Nanobody variants against a Microbulbifer HTH cro/C1-type domain-containing protein

The target is an HTH cro/C1-type domain-containing protein from Microbulbifer.

Target sequence: MTQKRNNSVLDEAVRVLGSSAELARAIVVSPAFVSQMRSGAKAIPPKLCKKIELATQRVVTRARLRPDVFGPLDDQVSIEIQQAN

Starting nanobody, numbered sequentially along the chain: QVQLVETGGGLVQAGGSLRLSCAASGRSISKFVMAWFRQAPGTEREFVALIFVHGITRYADSVKGRFVISRDNDKNMAYLQMNSLKSEDTAIYYCGATRIGLPGLIEDSKNIEYWGQGTQVTVSS

Computed backbone of the complex, before any changes:
């Protein structure tokens, strides 16, 4: 039985952005959906991981948000794409 | 709109310290990432340090361990404590402010919304 913080990486994203409401606004989802992701009731969709990463200025990376989907190579690609813009 | 004014620049001996201040007016910085960039003659403006709304910081590798960025939202101020200064730190230092959540890397100067006028730091050997 795992008794861990619901989503400590996403909690860090909330702290970076200032609030759950600011995170919701930045990634264009409802505050309720952010709450569900933080509690573990909903998984973080892989598509939102890039949005969260960019919104937090890479403080929180997609590989940290969903390590089952993304790895270090995905972080490198994200950095290169962002820097080209 | 936000106006930023840097102070604290000057001439300092290598190994010395300086503290730069950035006074903001017009709006509270409480919703802004605050940053310091610098520009040496003949170069592009380069990232030095940034501090997020609630205190998380990021540094360029060249200054990590020597420089400390901080903020005081109540006074509408940001600061850059520069220690163990080297001649290669000689530059005009600019305070920048940008809102969190916008696209683009804020270590890229083109993505900074507001700039100060800059303050000269000269490190003599």
């Amino acid at each position: 039985m795992t008794q861990k913080r619901n989503n400590s990486v996403l909690d860090e994203a909330v702290r970076v952005l200032g609030s759950s409401a600011e995170l919701a606004r930045a990634i264009v989802v409802s505050p309720a959906f952010v709450s569900q992701m933080r509690s573990g009731a909903k998984a973080i969709p892989p598509k939102l991981c890039k949005k969260i990463e960019l919104a937090t200025q890479r403080v929180v990376t997609r590989a940290r948000l969903r390590p089952d989907v993304f790895g270090p190579l995905d972080d490198q690609v994200s950095i290169e794409i962002q820097q080209a813009n | 709109q936000v106006q930023l004014v840097e102070t604290g620049g000057g001439l300092v001996q290598a190994g010395g310290s300086l503290r730069l201040s950035c006074a903001a007016s017009g709006r509270s910085i409480s919703k802004f990432v605050m940053a310091w960039f610098r520009q040496a003659p003949g170069t592009e403006r380069e990232f030095v340090a940034l501090i997020f709304v609630h205190g998380i910081t990021r540094y360029a590798d060249s200054v990590k361990g020597r420089f400390v960025i901080s903020r005081d939202n109540d006074k509408n101020m940001a600061y850059l404590q520069m220690n163990s200064l080297k001649s290669e730190d000689t530059a005009i230092y600019y305070c920048g402010a940008t809102r969190i959540g916008l696209p683009g890397l804020i270590e890229d100067s083109k993505n900074i919304e507001y700039w100060g006028q800059g303050t000269q730091v000269t490190v003599s050997s």

All structures and effects on binding here are computed, and none has been tested experimentally.

The starting nanobody is the first reference, the design a variant must beat. Ile56→Thr changes a CDR2 residue whose contacts are unknown, as the nanobody cannot be placed reliably on the target. The swap leaves it a weaker predicted binder. Placement stays uncertain, so no contact explains the loss.

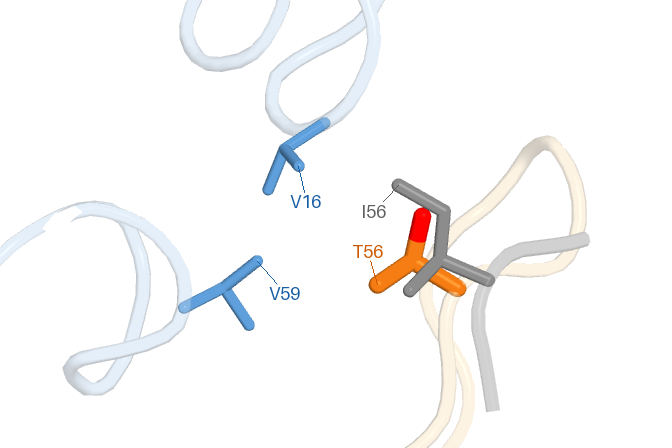
Ile56→Thr, with the old side chain gray, the new one orange, and target Val16 and Val59 blue. Throughout, dashed lines are the polar contacts of just the one model drawn; the text counts only contacts that most of the models share.

Val33→Ile + Ile56→Thr + Pro103→Val changes one residue in each CDR of the starting design. According to the structural model, the combination increases binding, and it becomes the reference. Binder Thr56 rests against target Val16 and Val59, Ile33 grazes target Gln57, and Val103 has no lasting contact. Since threonine alone fares worse, the gain probably needs at least one of the other swaps.

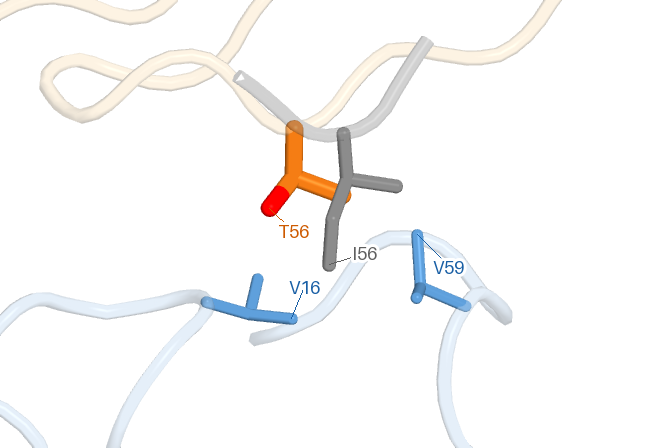
Ile56→Thr with target Val16 and Val59.

Phe52→Met replaces a CDR2 ring lying against target Val16, Leu17, Thr56 and Gln57. Predicted binding stays about level, and the reference stands. Methionine keeps all these partners except Leu17, suggesting that a large nonpolar side chain serves without being aromatic.

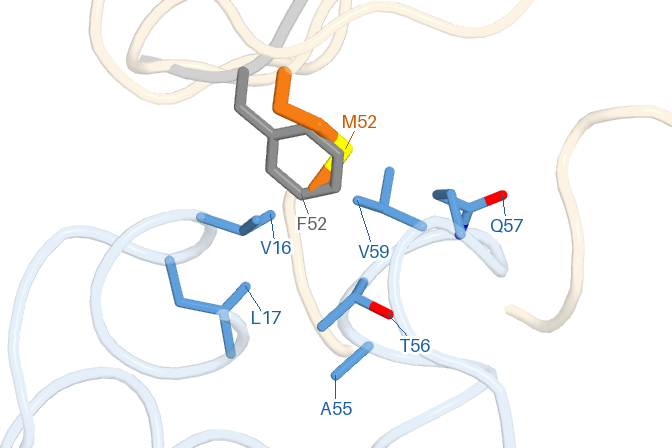
Phe52→Met with target Val16, Leu17, Thr56 and Gln57.

Leu105→Met alters a CDR3 residue touching target Leu54, Gln57 and Arg58. The variant's modeled engagement with the target fades. It has no dependable placement, perhaps because the more flexible methionine steadies the loop less well.

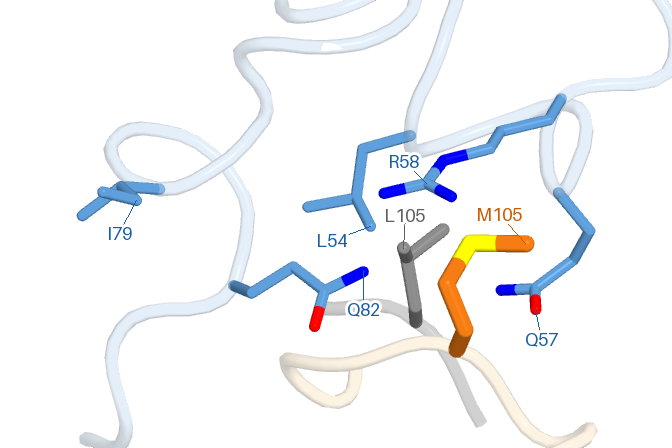
Leu105→Met with target Leu54, Gln57 and Arg58.

Ile33→Leu + Phe52→Tyr + Gly101→Ala changes the CDR2 ring and two lightly engaged residues: Ile33 beside target Gln57, and CDR3's Gly101 beside target Leu54 and Ala55. Predicted affinity declines sharply, and the binding geometry becomes uncertain. A hydroxyl on the packed ring or an added methyl at 101 could crowd the interface, but neither is tested alone.

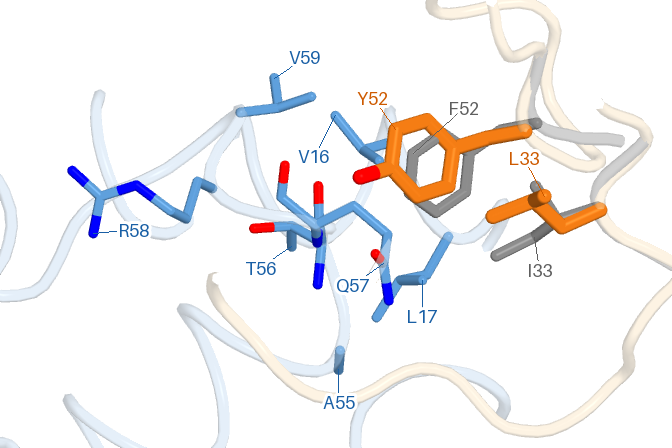
Phe52→Tyr and Ile33→Leu laid onto the earlier design's pose, with target Val16, Thr56 and Gln57.

Leu102→Ile reshapes a CDR3 side chain that leans on target Lys51. The variant is expected to rank alongside the reference and is not kept. Isoleucine meets the same lysine, as suits a residue of similar size and hydrophobicity.

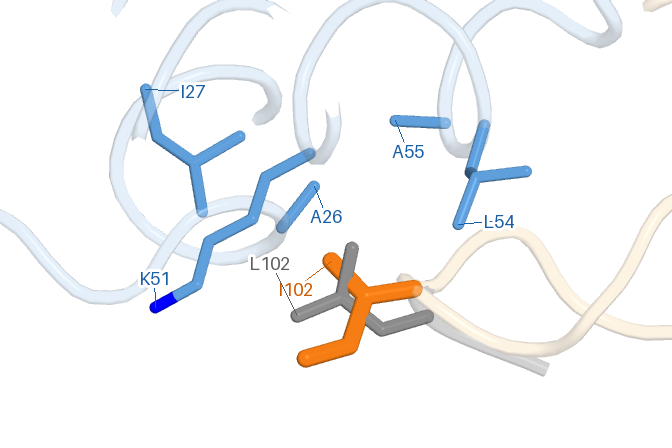
Leu102→Ile with target Lys51, Leu54 and Ala55.

Thr56→Trp + Gly101→Arg + Leu105→Tyr enlarges three binder residues. The threonine touches target Val16 and Val59, the glycine skims target Leu54 and Ala55, and the leucine meets target Leu54, Gln57 and Arg58. The swaps leave a weaker predicted binder with no reliable placement. The added bulk may not fit, though no single swap can be blamed.

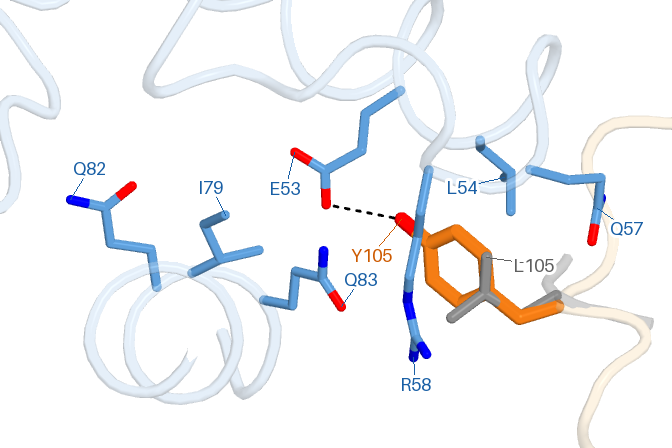
Leu105→Tyr with target Leu54, Gln57 and Arg58.

Ile100→Met changes a CDR3 residue that only brushes target Leu17, Arg25 and Ala26. In the model, binding is essentially unaffected, so isoleucine stays. Methionine sits more firmly against target Leu17, apparently to little benefit.

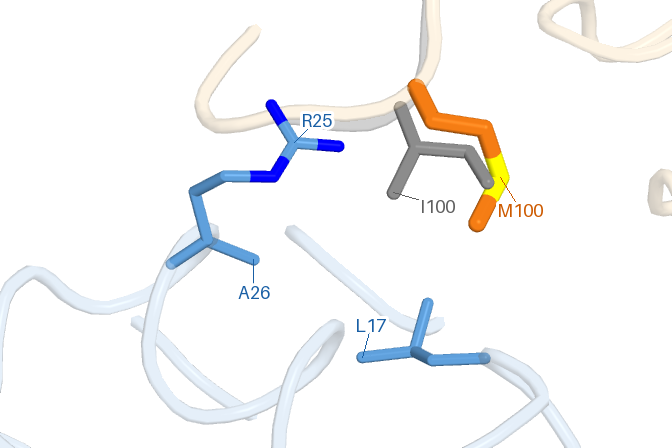
Ile100→Met with target Leu17, Arg25 and Ala26.

Gly104→Lys + Leu105→Pro + Ser109→Pro lies wholly in CDR3. Gly104 makes a backbone hydrogen bond to target Gln57, Leu105 touches target Leu54, Gln57 and Arg58, and Ser109 has no regular partner. Predicted binding rises greatly, making this the reference. Lys104 keeps the bond, and Pro105 contacts target Leu54 and Gln82. Binder Leu102 gains a backbone hydrogen bond to target Gln57 while Val103 takes over its contact with target Lys51, and the Arg58 residues of the two chains meet. Losing a glycine and adding prolines may stiffen the loop in a shape that fits, though the individual contributions are unresolved.

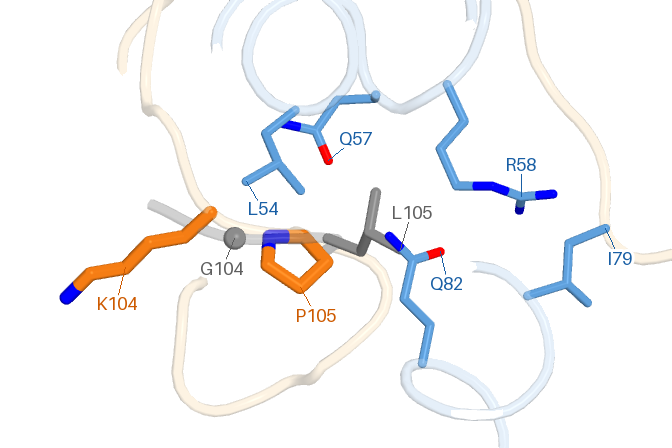
Leu105→Pro and Gly104→Lys with target Leu54, Gln57 and Gln82.

His54→Lys + Leu102→Ile + Val103→Pro replaces a CDR2 histidine against target Gly18, the leucine bonded to target Gln57, and a valine against target Lys51 and Leu54. Modeled engagement remains roughly steady, and the reference is unchanged. Lys54 adds a hydrogen bond to the backbone of target Gly18 and Ile102 keeps its bond, but Pro103 only grazes target Leu54. A gain and a loss may cancel.

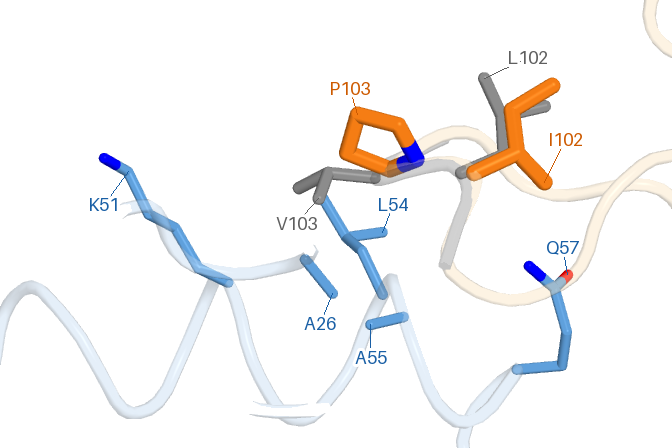
Leu102→Ile and Val103→Pro with target Lys51, Leu54 and Gln57.

His54→Lys alone changes just the residue against target Gly18. Predicted affinity improves, and this variant becomes the reference. The long lysine side chain again hydrogen-bonds to that glycine's backbone, a plausible source of the gain, while the packing between the two Arg58 residues lapses. This suggests that the previous variant's CDR3 swaps together offset the benefit.

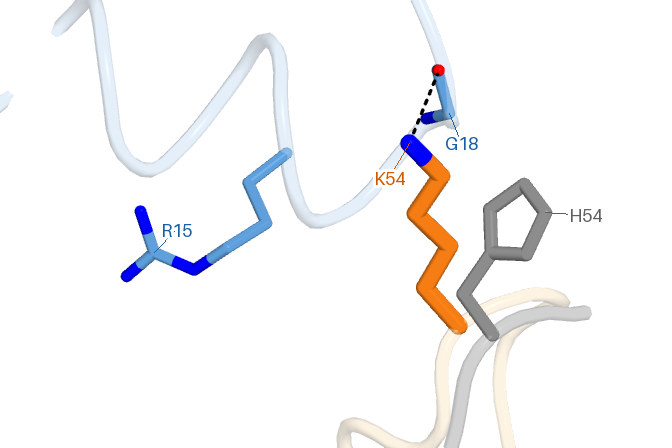
His54→Lys with target Arg15 and Gly18.

Arg99→Ser + Gly101→Arg + Leu102→Phe alters CDR3, where Arg99 has no persistent contact, Gly101 skims target Leu17, Ala26 and Ala55, and Leu102 bonds to target Gln57. The variant is predicted to rank far below the reference. Arg101 lands near target Arg25, Ser99 and Phe102 hold no contact, and Lys54 loses its hydrogen bond. Repulsion between the positive arginines may contribute.

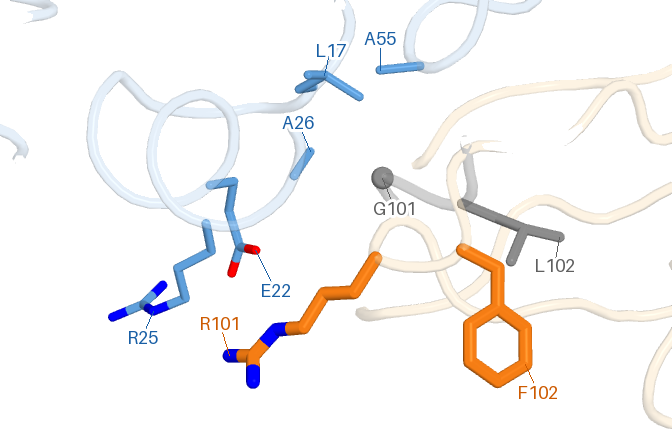
Gly101→Arg and Leu102→Phe with target Glu22, Arg25 and Ala26.

Arg58→Asp + Pro105→Glu + Ile106→Tyr changes three binder residues around target Gln57. CDR2's Arg58 hydrogen-bonds to its backbone and touches target Val59, Pro105 brushes it and target Leu54, and Ile106 lies against it with a backbone hydrogen bond. The swaps leave a much weaker predicted binder that cannot be placed with confidence. Two new acids may suit this partly nonpolar patch poorly, or the tyrosine may be too large.

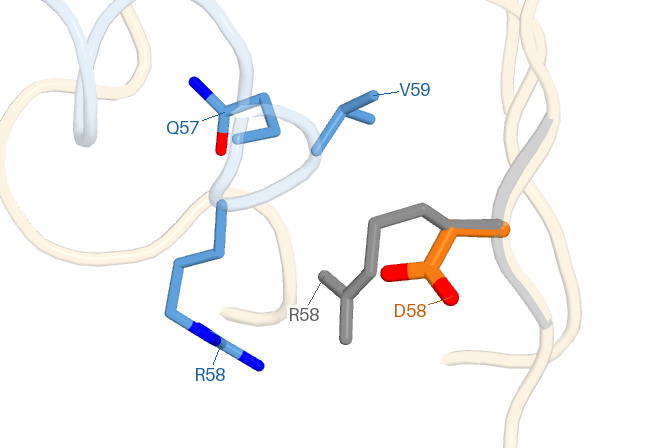
Arg58→Asp laid onto the earlier design's pose, with target Gln57, Arg58 and Val59.

Lys104→Ser shortens a residue whose backbone bonds to target Gln57. According to the model, it greatly decreases binding. The bond survives, but the nanobody shifts on the target. The lysine side chain thus seems important, for reasons its contacts do not reveal.

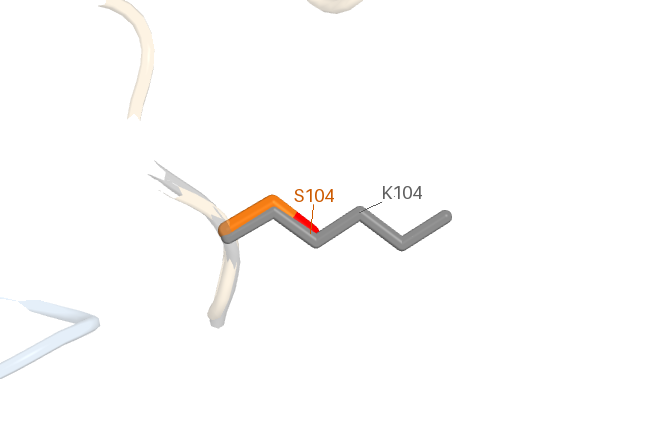
Lys104→Ser, with no target residue near enough to draw.

Phe52→Ser + Lys104→Gln + Ile106→His replaces the ring against target Val16, Thr56 and Gln57 and two residues bonded through their backbones to that glutamine. Computed binding drops steeply, and no clear placement remains. Lost nonpolar packing at 52 and 106 is a possible cause, as is losing the lysine again.

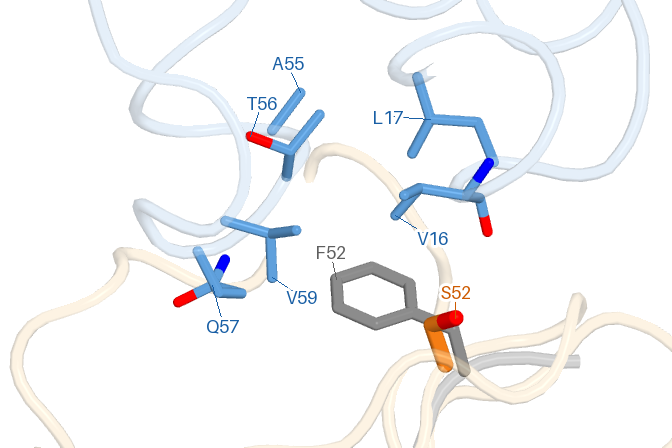
Phe52→Ser laid onto the earlier design's pose, with target Val16, Thr56 and Gln57.

Val53→Pro changes a CDR2 residue in faint contact with target Val16, Leu17 and Gly18. Engagement is predicted to intensify, and the variant becomes the reference. Proline has no sustained target contact, the two Arg58 residues pack together again, and Lys54 loses its hydrogen bond, which therefore seems dispensable. The gain may come from restraining the loop.

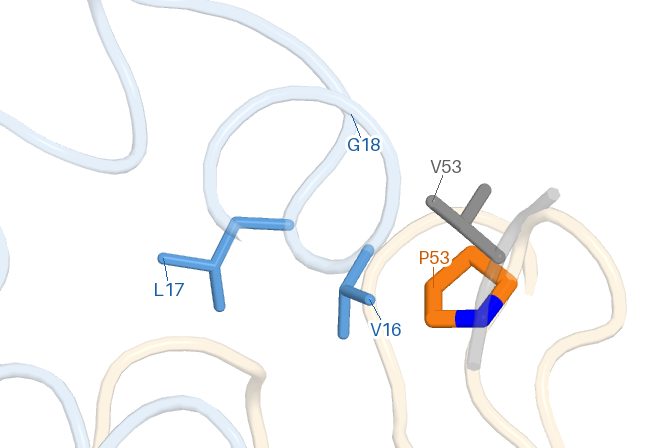
Val53→Pro with target Val16, Leu17 and Gly18.

Lys54→Leu + Leu102→Pro + Val103→Ile replaces the lysine against target Gly18, a leucine now just grazing target Leu54, Ala55 and Gln57, and the valine against target Lys51 and Leu54. Predicted affinity declines. The new residues keep the same partners, so the contacts leave this unexplained.

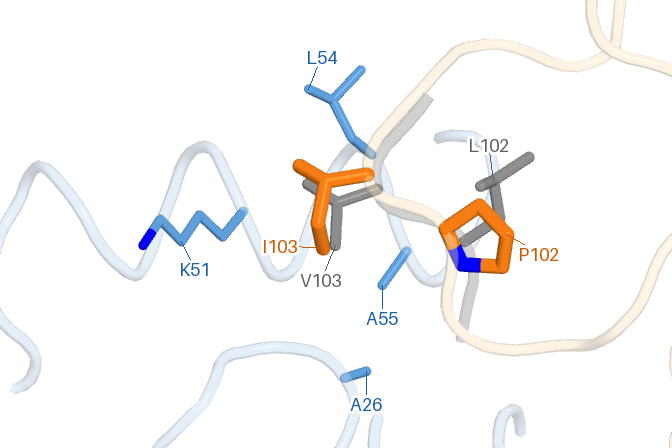
Val103→Ile and Leu102→Pro with target Lys51, Leu54 and Ala55.

The best design overall carries Val33→Ile + Val53→Pro + His54→Lys + Ile56→Thr + Pro103→Val + Gly104→Lys + Leu105→Pro + Ser109→Pro. It has a confidently modeled interface and is predicted to bind far better than the start.

Final sequence: QVQLVETGGGLVQAGGSLRLSCAASGRSISKFIMAWFRQAPGTEREFVALIFPKGTTRYADSVKGRFVISRDNDKNMAYLQMNSLKSEDTAIYYCGATRIGLVKPIEDPKNIEYWGQGTQVTVSS

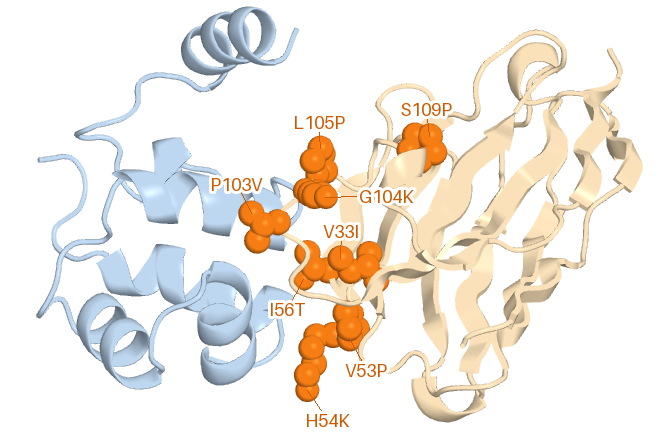
The final complex, with the target pale blue, the binder pale orange, and side chains that differ from the start as orange spheres.

The predictions favor a binder that surrounds target Gln57, with backbone hydrogen bonds from Lys104 and Ile106, a hydrogen bond from binder Arg58, and nonpolar packing from Leu50, Phe52 and Ile106. In CDR2 they favor a large hydrophobic residue at 52, phenylalanine or methionine, proline at 53, and lysine at 54 beside target Gly18, while binder Thr56 covers target Val16 and Val59. In CDR3 they strongly prefer lysine to serine at 104, flanked by compact, nonpolar Val103 and Pro105 against target Leu54. Binder Ile100 touches target Glu22, which also forms a salt bridge with binder Lys31, a position never varied.

The predictions argue against methionine at 105. On the less certain evidence of combined swaps, they also discourage enlarging binder Gly101, especially with a positive charge near target Arg25, putting polar groups at 52, acids at 58 and 105, or aromatic rings at 56, 105 and 106.